# A nanobody interface with a DUF2624 domain-containing protein

The target was a DUF2624 domain-containing protein from Bacillus sp. M6-12, possibly represented here by a single domain. The site was a largely helical surface, with hydrophobic side chains bordered by polar and basic ones and by loops. All structures and binding effects described here were computed, and none was measured in a laboratory.

Target sequence: MPFCKETGLGSFPFPNFLLFQFTAKQLSHMLKKRRDRMKLYEMMINHKLNRIQAGELKEIARQYGISIEYSQAEKISKILNGKNINIFDKRQRDGVIKQVSIILGNETAAQIESIFLSLTNT

Starting nanobody: QVQLQESGGGLVQAGGSLRLSCAASGRTSNITEMGWFRQAPGKEREFVAAVIVPLNIPYYADSVKGRFTISRDNAKNTVFLQMNSLKPEDTAVYYCAGLVRSRTGGGRTEETYWGKGTQVTVSS

In silico complex, binder last:
């Protein structure tokens, strides 16, 4: 069951079968297409960004070596929240990064994009 | 080429707590999920908990929700499993797992790397 019920909110599928992928043979039995598994991973990331709180964003950034102020994190969370942004779509991502660069500067925004693309293999 | 090393296992009385750690080394930048599985004697390996990298989104098997907490320290490439309110049925070898996604030979691949495991024994 990849989906989880939530009170008063839309359901978001848990990536149960992402980590249950032990071998290529098991992958063909549990989830036949790598594309579908990758789509679930992307949905999890997009869903989190759509609801991410400023404190969470600041702490995640800190763990990756990026220091931002709480007020900056609030502005960035407003760019992301409730917009159903697909951060894996280059056009939508470019729009987000442009807005982030206005808040954090071009160098930091480029660093954030580079880290994200590297860690998500995009 | 990812190496995973578990630690923190041991013997504990029912109701007690343990904290497992899993350190990742090697080509860790391609890890998109890290988590824990467990296997009791005579049973199949079962999922326990995992985090989705890079935002460290946690998810859990129903049997451990509310008792176990997974977290990840990105700077140390280390994932933790805080196990509270332990029960005898939690007795198992706990394995750390890392899911690596990479492009290989013009295609994309997914590979799971496993640690050697750490024994957790919960006595009644």
């Amino acid at each position: 069951m990849p989906f989880c019920k939530e009170t008063g909110l839309g359901s978001f599928p848990f990536p149960n079968f992402l980590l249950f992928q032990f071998t290529a043979k098991q992958l063909s039995h549990m989830l036949k297409k790598r594309r579908d598994r990758m789509k679930l991973y992307e949905m999890m990331i997009n869903h989190k960004l759509n609801r991410i709180q400023a404190g969470e964003l600041k702490e995640i950034a800190r763990q990756y070596g990026i220091s931002i102020e709480y007020s900056q994190a609030e502005k960035i969370s407003k760019i992301l929240n409730g917009k159903n942004i697909n951060i894996f779509d280059k056009r939508q991502r470019d729009g987000v990064i442009k807005q982030v660069s206005i808040i954090l500067g071009n160098e930091t925004a480029a660093q954030i994009e580079s880290i994200f693309l590297s860690l998500t293999n995009t | 080429q990812v190496q995973l090393q578990e630690s923190g296992g041991g013997l504990v009385q029912a109701g007690g707590s343990l904290r497992l750690s899993c350190a990742a080394s090697g080509r860790t930048s391609n890890i998109t999920e890290m988590g824990w599985f467990r296997q009791a004697p005579g049973k199949e390996r079962e999922f326990v908990a995992a985090v989705i990298v890079p935002l460290n989104i946690p998810y859990y098997a129903d049997s451990v929700k509310g008792r176990f907490t997974i977290s990840r320290d990105n700077a140390k490439n280390t994932v933790f499993l805080q196990m509270n309110s332990l029960k005898p049925e939690d007795t198992a070898v706990y394995y750390c797992a890392g899911l690596v996604r990479s492009r290989t030979g013009g295609g994309r691949t997914e590979e799971t790397y496993w640690g050697k495991g750490t024994q957790v024994t919960v006595s009644s």

Residues are numbered sequentially along each chain, without an antibody numbering scheme. Mutations always refer to the binder, and the residues they contact belong to the target. Each design was made from, and compared with, the best one so far, called the parent.

## CDR2 and the helical surface

The first design combined T32A in CDR1 with P54I in CDR2. Thr32 had rested on target Tyr41, while Pro54 lay against Tyr64, Leu119 and Thr120 and hydrogen-bonded to Tyr64 through its backbone. Predicted binding improved, and this design became the parent. In a shifted pose, Ala32 still met Tyr41, and Ile54 kept the backbone bond while contacting Ile45, Phe116, Leu119 and Thr120. Isoleucine plausibly filled this hydrophobic patch better, although either mutation could have contributed.

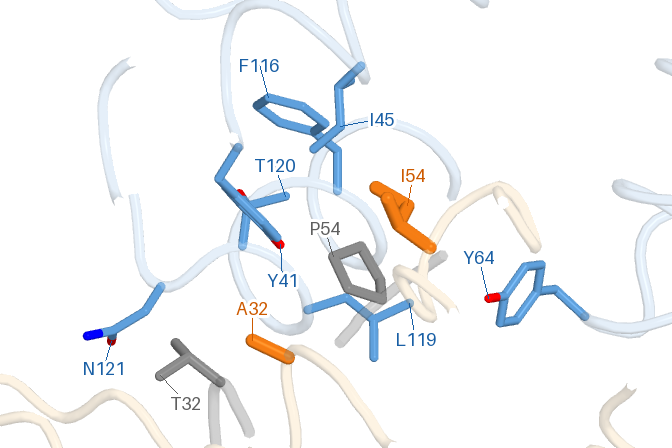
P54I and T32A near target Tyr41, Ile45, Tyr64 and Phe116, with old side chains in gray, new ones in orange and target residues in blue. Throughout, dashed lines are the polar contacts of just the one model drawn; the text goes by what most predictions agree on, which may be fewer bonds.

## Contacts around Tyr41 and the basic edge

E33N and E110Y replaced two glutamates. Glu33, in CDR1, had contacted target Pro2, Phe3 and Tyr41, and Glu110, in CDR3, had lain against Arg34 and formed a salt bridge with Arg37. Much weaker binding was computed. Asn33 met Phe12 instead, while Tyr110 contacted Asn121 and bonded to the Thr120 backbone. These contacts apparently could not replace the charge pair and the lost packing.

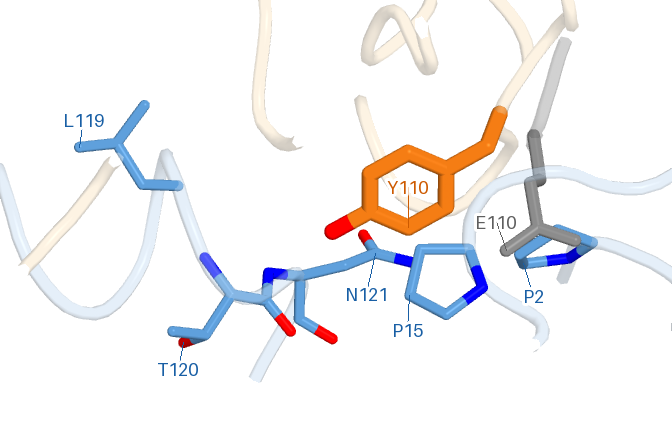
E110Y near target Leu119, Thr120 and Asn121, with the old binder laid onto the new pose.

E33S altered the same CDR1 glutamate, alongside T109I at a CDR3 threonine that only grazed target Arg34. The pair was predicted to impair engagement severely. Ser33 also met Phe12, Ile109 found no lasting partner, and binder Ile57 lost Met44. The shifted pose may have cost packing beyond the mutated sites.

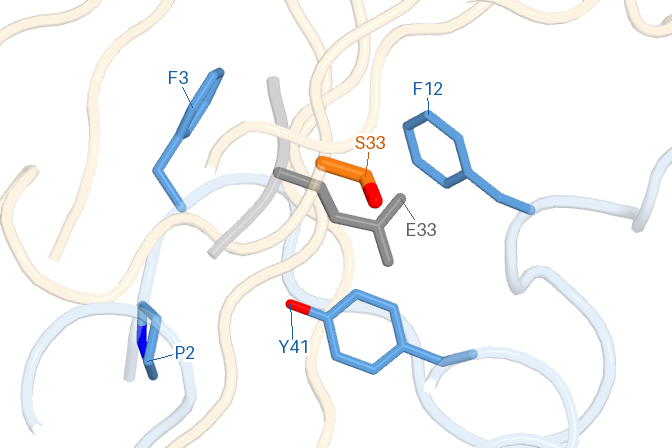
E33S with target Pro2, Phe3, Phe12 and Tyr41.

I57S shortened a CDR2 side chain that spanned target Met44, Ile45 and Lys48, and E110Q neutralized the partner of Arg37. There was reason to expect far weaker binding. Ser57 retained only Lys48, and Gln110 lay against Met38 with no salt bridge. Hydrophobic burial and charge pairing were lost together, so either could have been responsible.

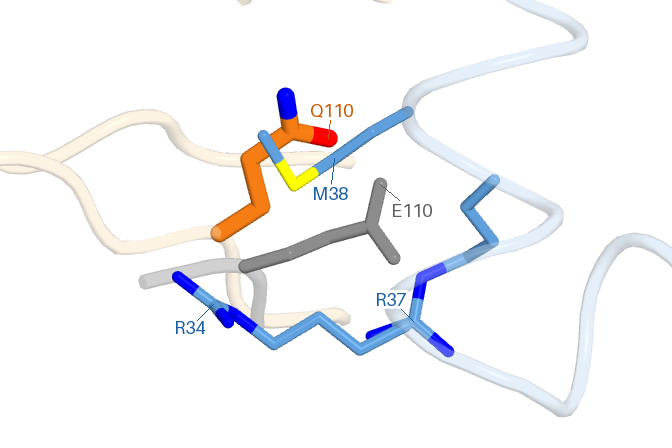
E110Q near target Arg34, Arg37 and Met38, with the old binder laid onto the new pose.

## The hydrophobic patch and its flanks

I54H and L55W put aromatic rings at adjacent CDR2 positions. Ile54 had occupied the patch around target Phe116, and Leu55 had contacted Lys48, Leu49 and Ile60. Predicted affinity fell sharply, and no reliable pose emerged. Crowding, or burial of a polar histidine, was a possible cause, but there were no dependable contacts to check it against.

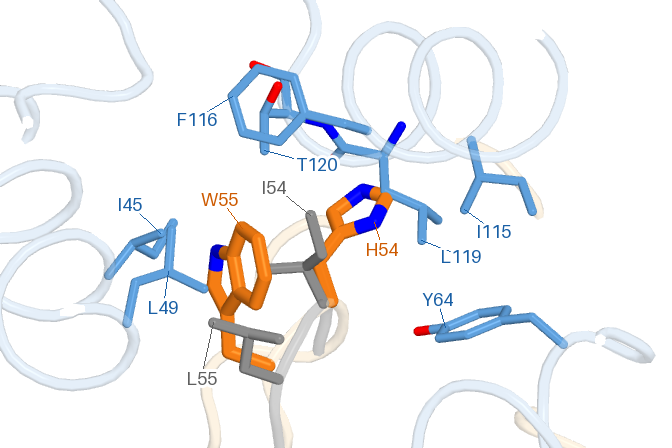
I54H and L55W near target Ile45, Leu49, Tyr64 and Phe116, with the variant laid onto the parent's pose.

I54V trimmed the same isoleucine, while L99T replaced a CDR3 leucine resting on target Phe3. Modelled binding deteriorated relative to the parent. Val54 kept all the partners of isoleucine, but Thr99 had no stable contact, and binder Ala32 lost Tyr41. Valine seemed to fit, so the cost may have come from looser filling or from position 99.

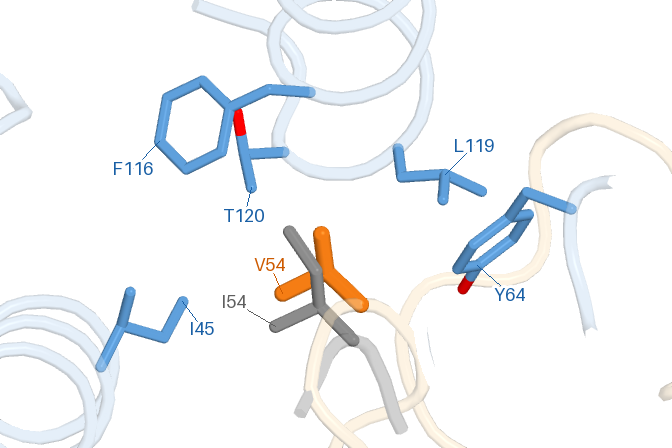
I54V with target Ile45, Tyr64, Phe116, Leu119 and Thr120.

M34T changed a CDR1 methionine that brushed target Phe3. It came with Y59S in CDR2, where tyrosine had covered Pro2, Phe3, Cys4 and Met44 and bonded to the Phe3 backbone. The calculation gave much weaker binding. Thr34 merely grazed Phe17, as Ser59 did Leu18 and Gln21. Serine probably offered too little surface to replace the ring.

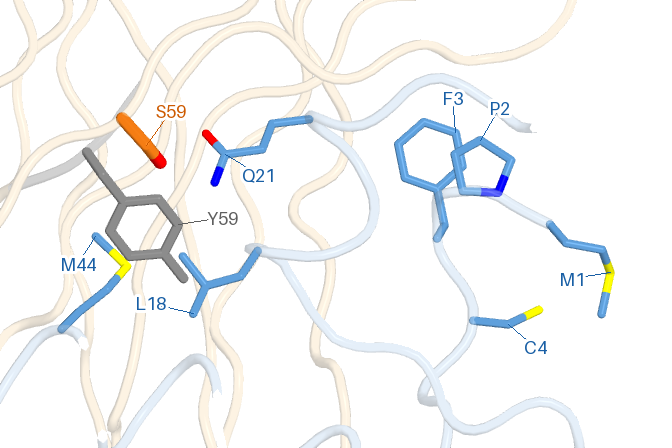
Y59S with target Pro2, Phe3, Cys4, Leu18, Gln21 and Met44.

Y59V removed that ring in another way, paired with N56Y at a CDR2 asparagine hydrogen-bonded to target Gln63. Engagement was expected to be greatly impaired. Tyr56 preserved the bond and added packing on Gln63, but Val59 scarcely reached Gln21 and Met44. This suggested that a small hydrophobic side chain was also insufficient at position 59.

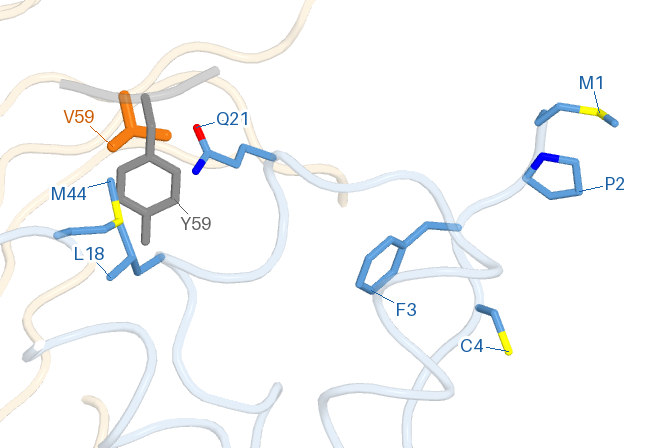
Y59V with target Pro2, Phe3, Cys4, Gln21 and Met44.

E33V and E110S again replaced the glutamates facing target Tyr41 and Arg37, respectively. The model pointed to far weaker binding. Val33 moved to Leu27 and Leu31, while Ser110 hydrogen-bonded to Arg37 and touched Met38. The binder's framework gained contacts, but its Ile57 lost Met44 and Ile45. Neutral bonds and peripheral packing seemed a poor exchange for the salt bridge and central contacts.

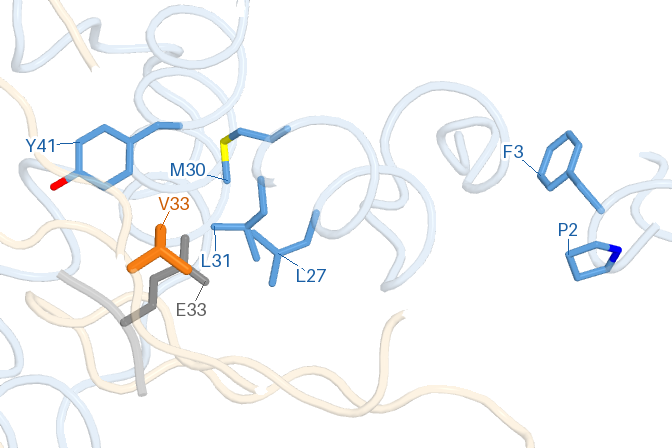
E33V with target Pro2, Phe3, Leu27, Leu31 and Tyr41.

I52L reshaped a CDR2 side chain lying on target Tyr41, Met44 and Ile45, and L99Y enlarged the leucine on Phe3. Computed affinity dropped steeply. Leu52 lost Ile45, Tyr99 met Asn16 and Phe17, and binder Ala32 left Tyr41. Branching may have mattered at position 52, although the tyrosine could equally have displaced the binder.

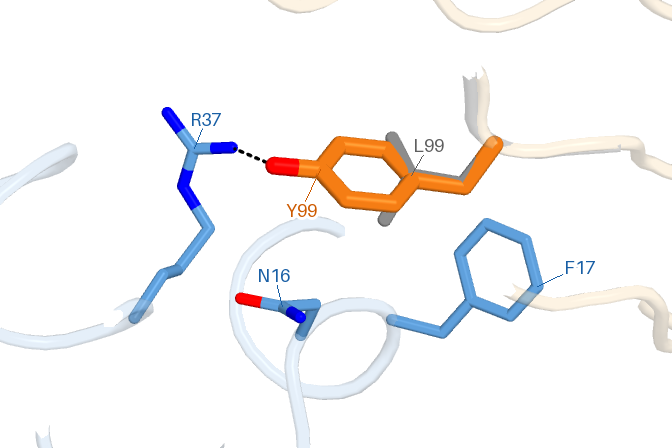
L99Y near target Asn16, Phe17 and Arg37, with the old binder laid onto the new pose.

## CDR2 packing and the target's C-terminal loop

I54M placed an unbranched chain in the Phe116 patch, and R103Y replaced a CDR3 arginine resting on target Asn121. Predicted binding deteriorated greatly. Met54 touched Tyr64, Phe116 and Leu119 but lost Ile45, Thr120 and the backbone bond, while Tyr103 had no consistent partner. Binder Ile52 also lost Met44 and Ile45, suggesting that the loop sat less snugly.

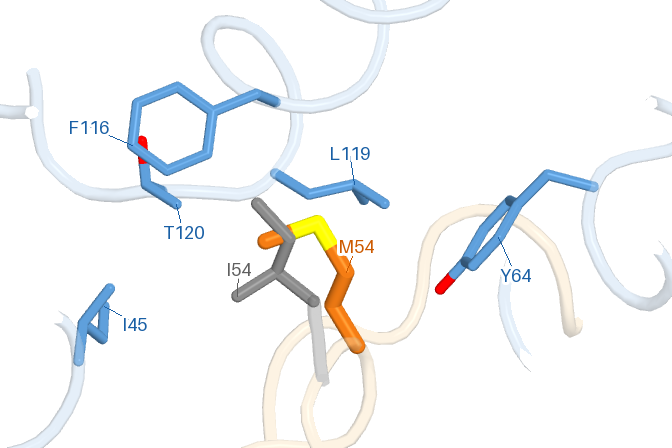
I54M with target Ile45, Tyr64, Phe116, Leu119 and Thr120.

I57F enlarged the residue on target Met44, Ile45 and Lys48, while R103K kept a positive charge beside Asn121. Substantially weaker binding was computed. Lys103 still met Asn121, but Phe57 lost Ile45 and binder Asn56 lost its bond to Gln63. The same losses had accompanied serine, so position 57 appeared to depend on shape as well as hydrophobicity.

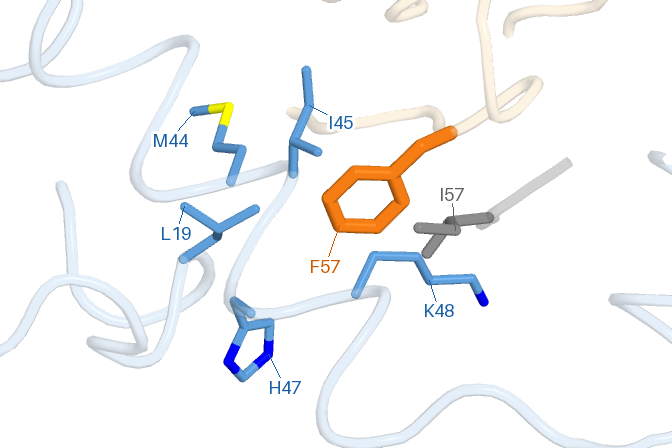
I57F with target Leu19, Met44, Ile45, His47 and Lys48.

R103K was next combined with Y59S, removing the ring that lay on Met44 and the target's N-terminus. Engagement was predicted to suffer heavily. Ser59 had no stable contact, while Lys103 bonded to the Thr122 backbone and binder Glu33 formed a salt bridge with Arg37. These polar gains apparently did not offset the missing ring, though lysine may have carried its own cost.

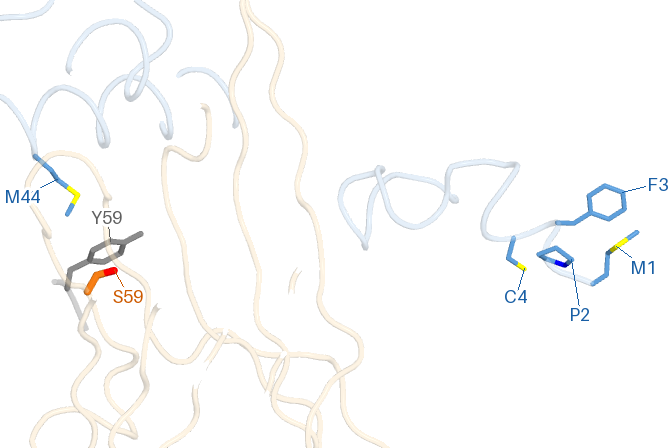
Y59S with target Pro2, Phe3, Cys4 and Met44.

## CDR1 beside Tyr41

E33T replaced the glutamate on target Pro2, Phe3 and Tyr41, and G107R changed a CDR3 glycine with no steady partner. There was reason to expect stronger binding, and this design became the parent, retaining Ala32 and Ile54. Thr33 only brushed Tyr41, and Arg107 made no lasting contact. The pose shifted, however, so that framework Glu46 met target Ala24, while framework Phe47 contacted Leu27 and bonded through its backbone to Ser28. The gain may have been indirect. The contacts did not explain why this pair differed from those carrying asparagine, serine or valine at position 33.

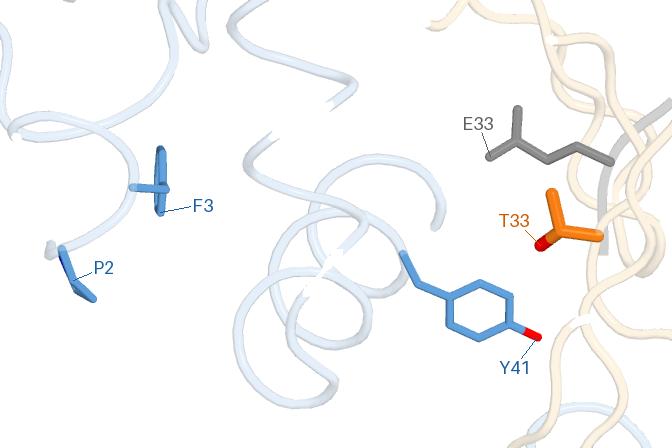
E33T with target Pro2, Phe3 and Tyr41.

A32R and T33E changed the alanine resting on target Tyr41 and the threonine grazing it. Predicted affinity went down. Arg32 lay against Leu119 and bonded to its backbone, while Glu33 only skimmed Tyr41. The framework contacts with Ala24, Leu27 and Ser28 disappeared, consistent with their having helped the parent.

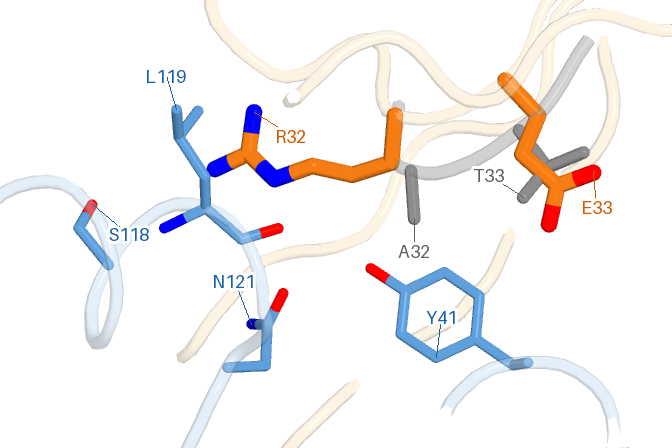
A32R and T33E with target Tyr41, Ser118, Leu119 and Asn121.

## Loop contacts from Met38 to Ile60

I52D put a charge where isoleucine had met target Tyr41, Met44 and Ile45, and L55W enlarged the leucine on Lys48, Leu49 and Ile60. Modelled binding was far poorer than the parent's, with no trustworthy pose. Burying a carboxylate is generally costly, and tryptophan may not have fitted, but the two effects could not be separated.

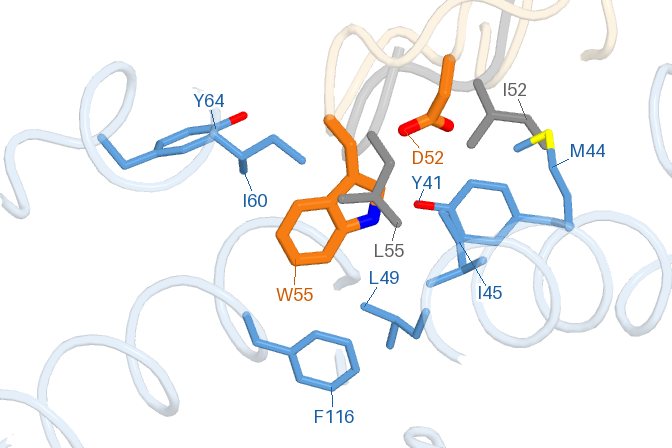
I52D and L55W with target Tyr41, Met44, Ile45, Leu49 and Ile60.

R101V and S102T altered neighbors in CDR3. Arg101 had stretched across target Met38, Tyr41 and Asn121, and the Ser102 backbone had bonded to Asn121. Much weaker binding was computed, and the binder could not be placed with confidence. Valine may have lacked the necessary reach, or two β-branched residues may have distorted the loop.

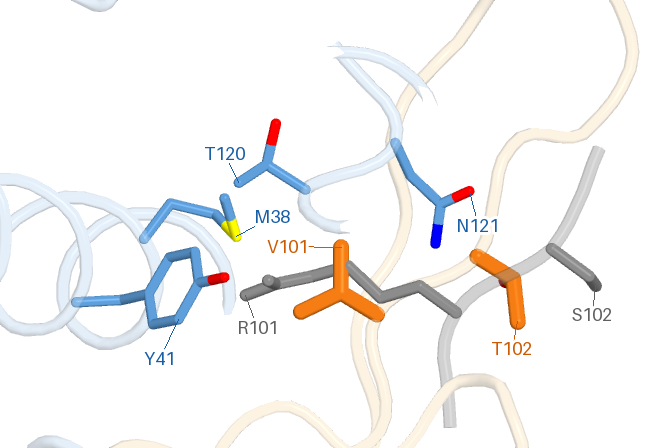
R101V and S102T with target Met38, Tyr41, Thr120 and Asn121.

S29E changed a CDR1 serine in glancing contact with target Leu119, and L55N made the residue on Lys48, Leu49 and Ile60 polar. Engagement was expected to be severely impaired, again without a reliable pose. Asparagine would suit these hydrophobic partners poorly, although the new charge might also have contributed.

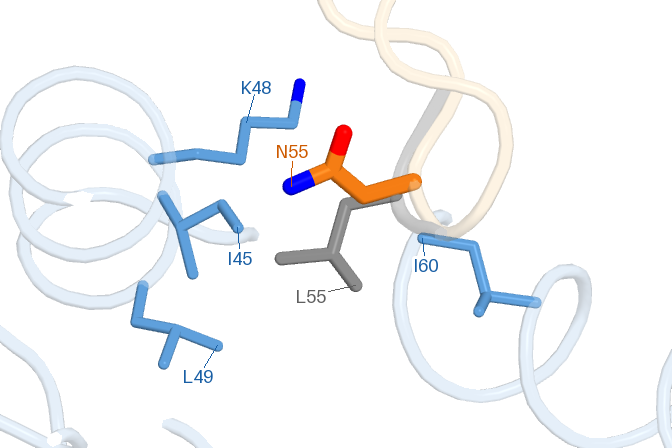
L55N near target Ile45, Lys48, Leu49 and Ile60, with the variant laid onto the parent's pose.

## What the target wants from a binder

The best design carried T32A, E33T, P54I and G107R. It had a confidently modelled interface and was predicted to bind far better than the starting nanobody.

Final sequence: QVQLQESGGGLVQAGGSLRLSCAASGRTSNIATMGWFRQAPGKEREFVAAVIVILNIPYYADSVKGRFTISRDNAKNTVFLQMNSLKPEDTAVYYCAGLVRSRTGGRRTEETYWGKGTQVTVSS

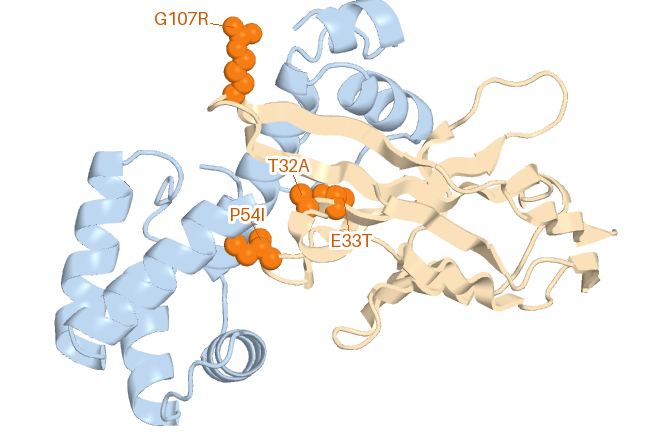
The final complex, with the target in pale blue, the binder in pale orange and side chains that differ from the start as orange spheres.

Because mutations came in pairs, the preferences at individual positions remained inferences. The predictions favored branched aliphatic side chains in CDR2: Ile52 on target Tyr41, Met44 and Ile45; Ile54 on Ile45, Phe116 and Leu119; Leu55 on Lys48, Leu49 and Ile60; and Ile57 on Met44, Ile45 and Lys48. They also favored a large aromatic residue at position 59, where tyrosine ultimately lay against Leu27, Leu40 and Met44.

Around this core, the favored binder had small residues at 32 and 33, specifically alanine and threonine, with the latter accompanied by Arg107. Its long Arg101 crossed target Met38 and Tyr41, and its acidic Glu110 paired with Arg37. Framework residues, including Phe47 and Asp62, engaged the target between Phe20 and Leu31.

The predictions argued against polar, charged or aromatic replacements in the aliphatic core, against shortening Tyr59 or Arg101, and against neutralizing Glu110. Even conservative hydrophobic exchanges appeared only in designs with weaker predicted binding, and new peripheral contacts did not appear to compensate for lost central packing.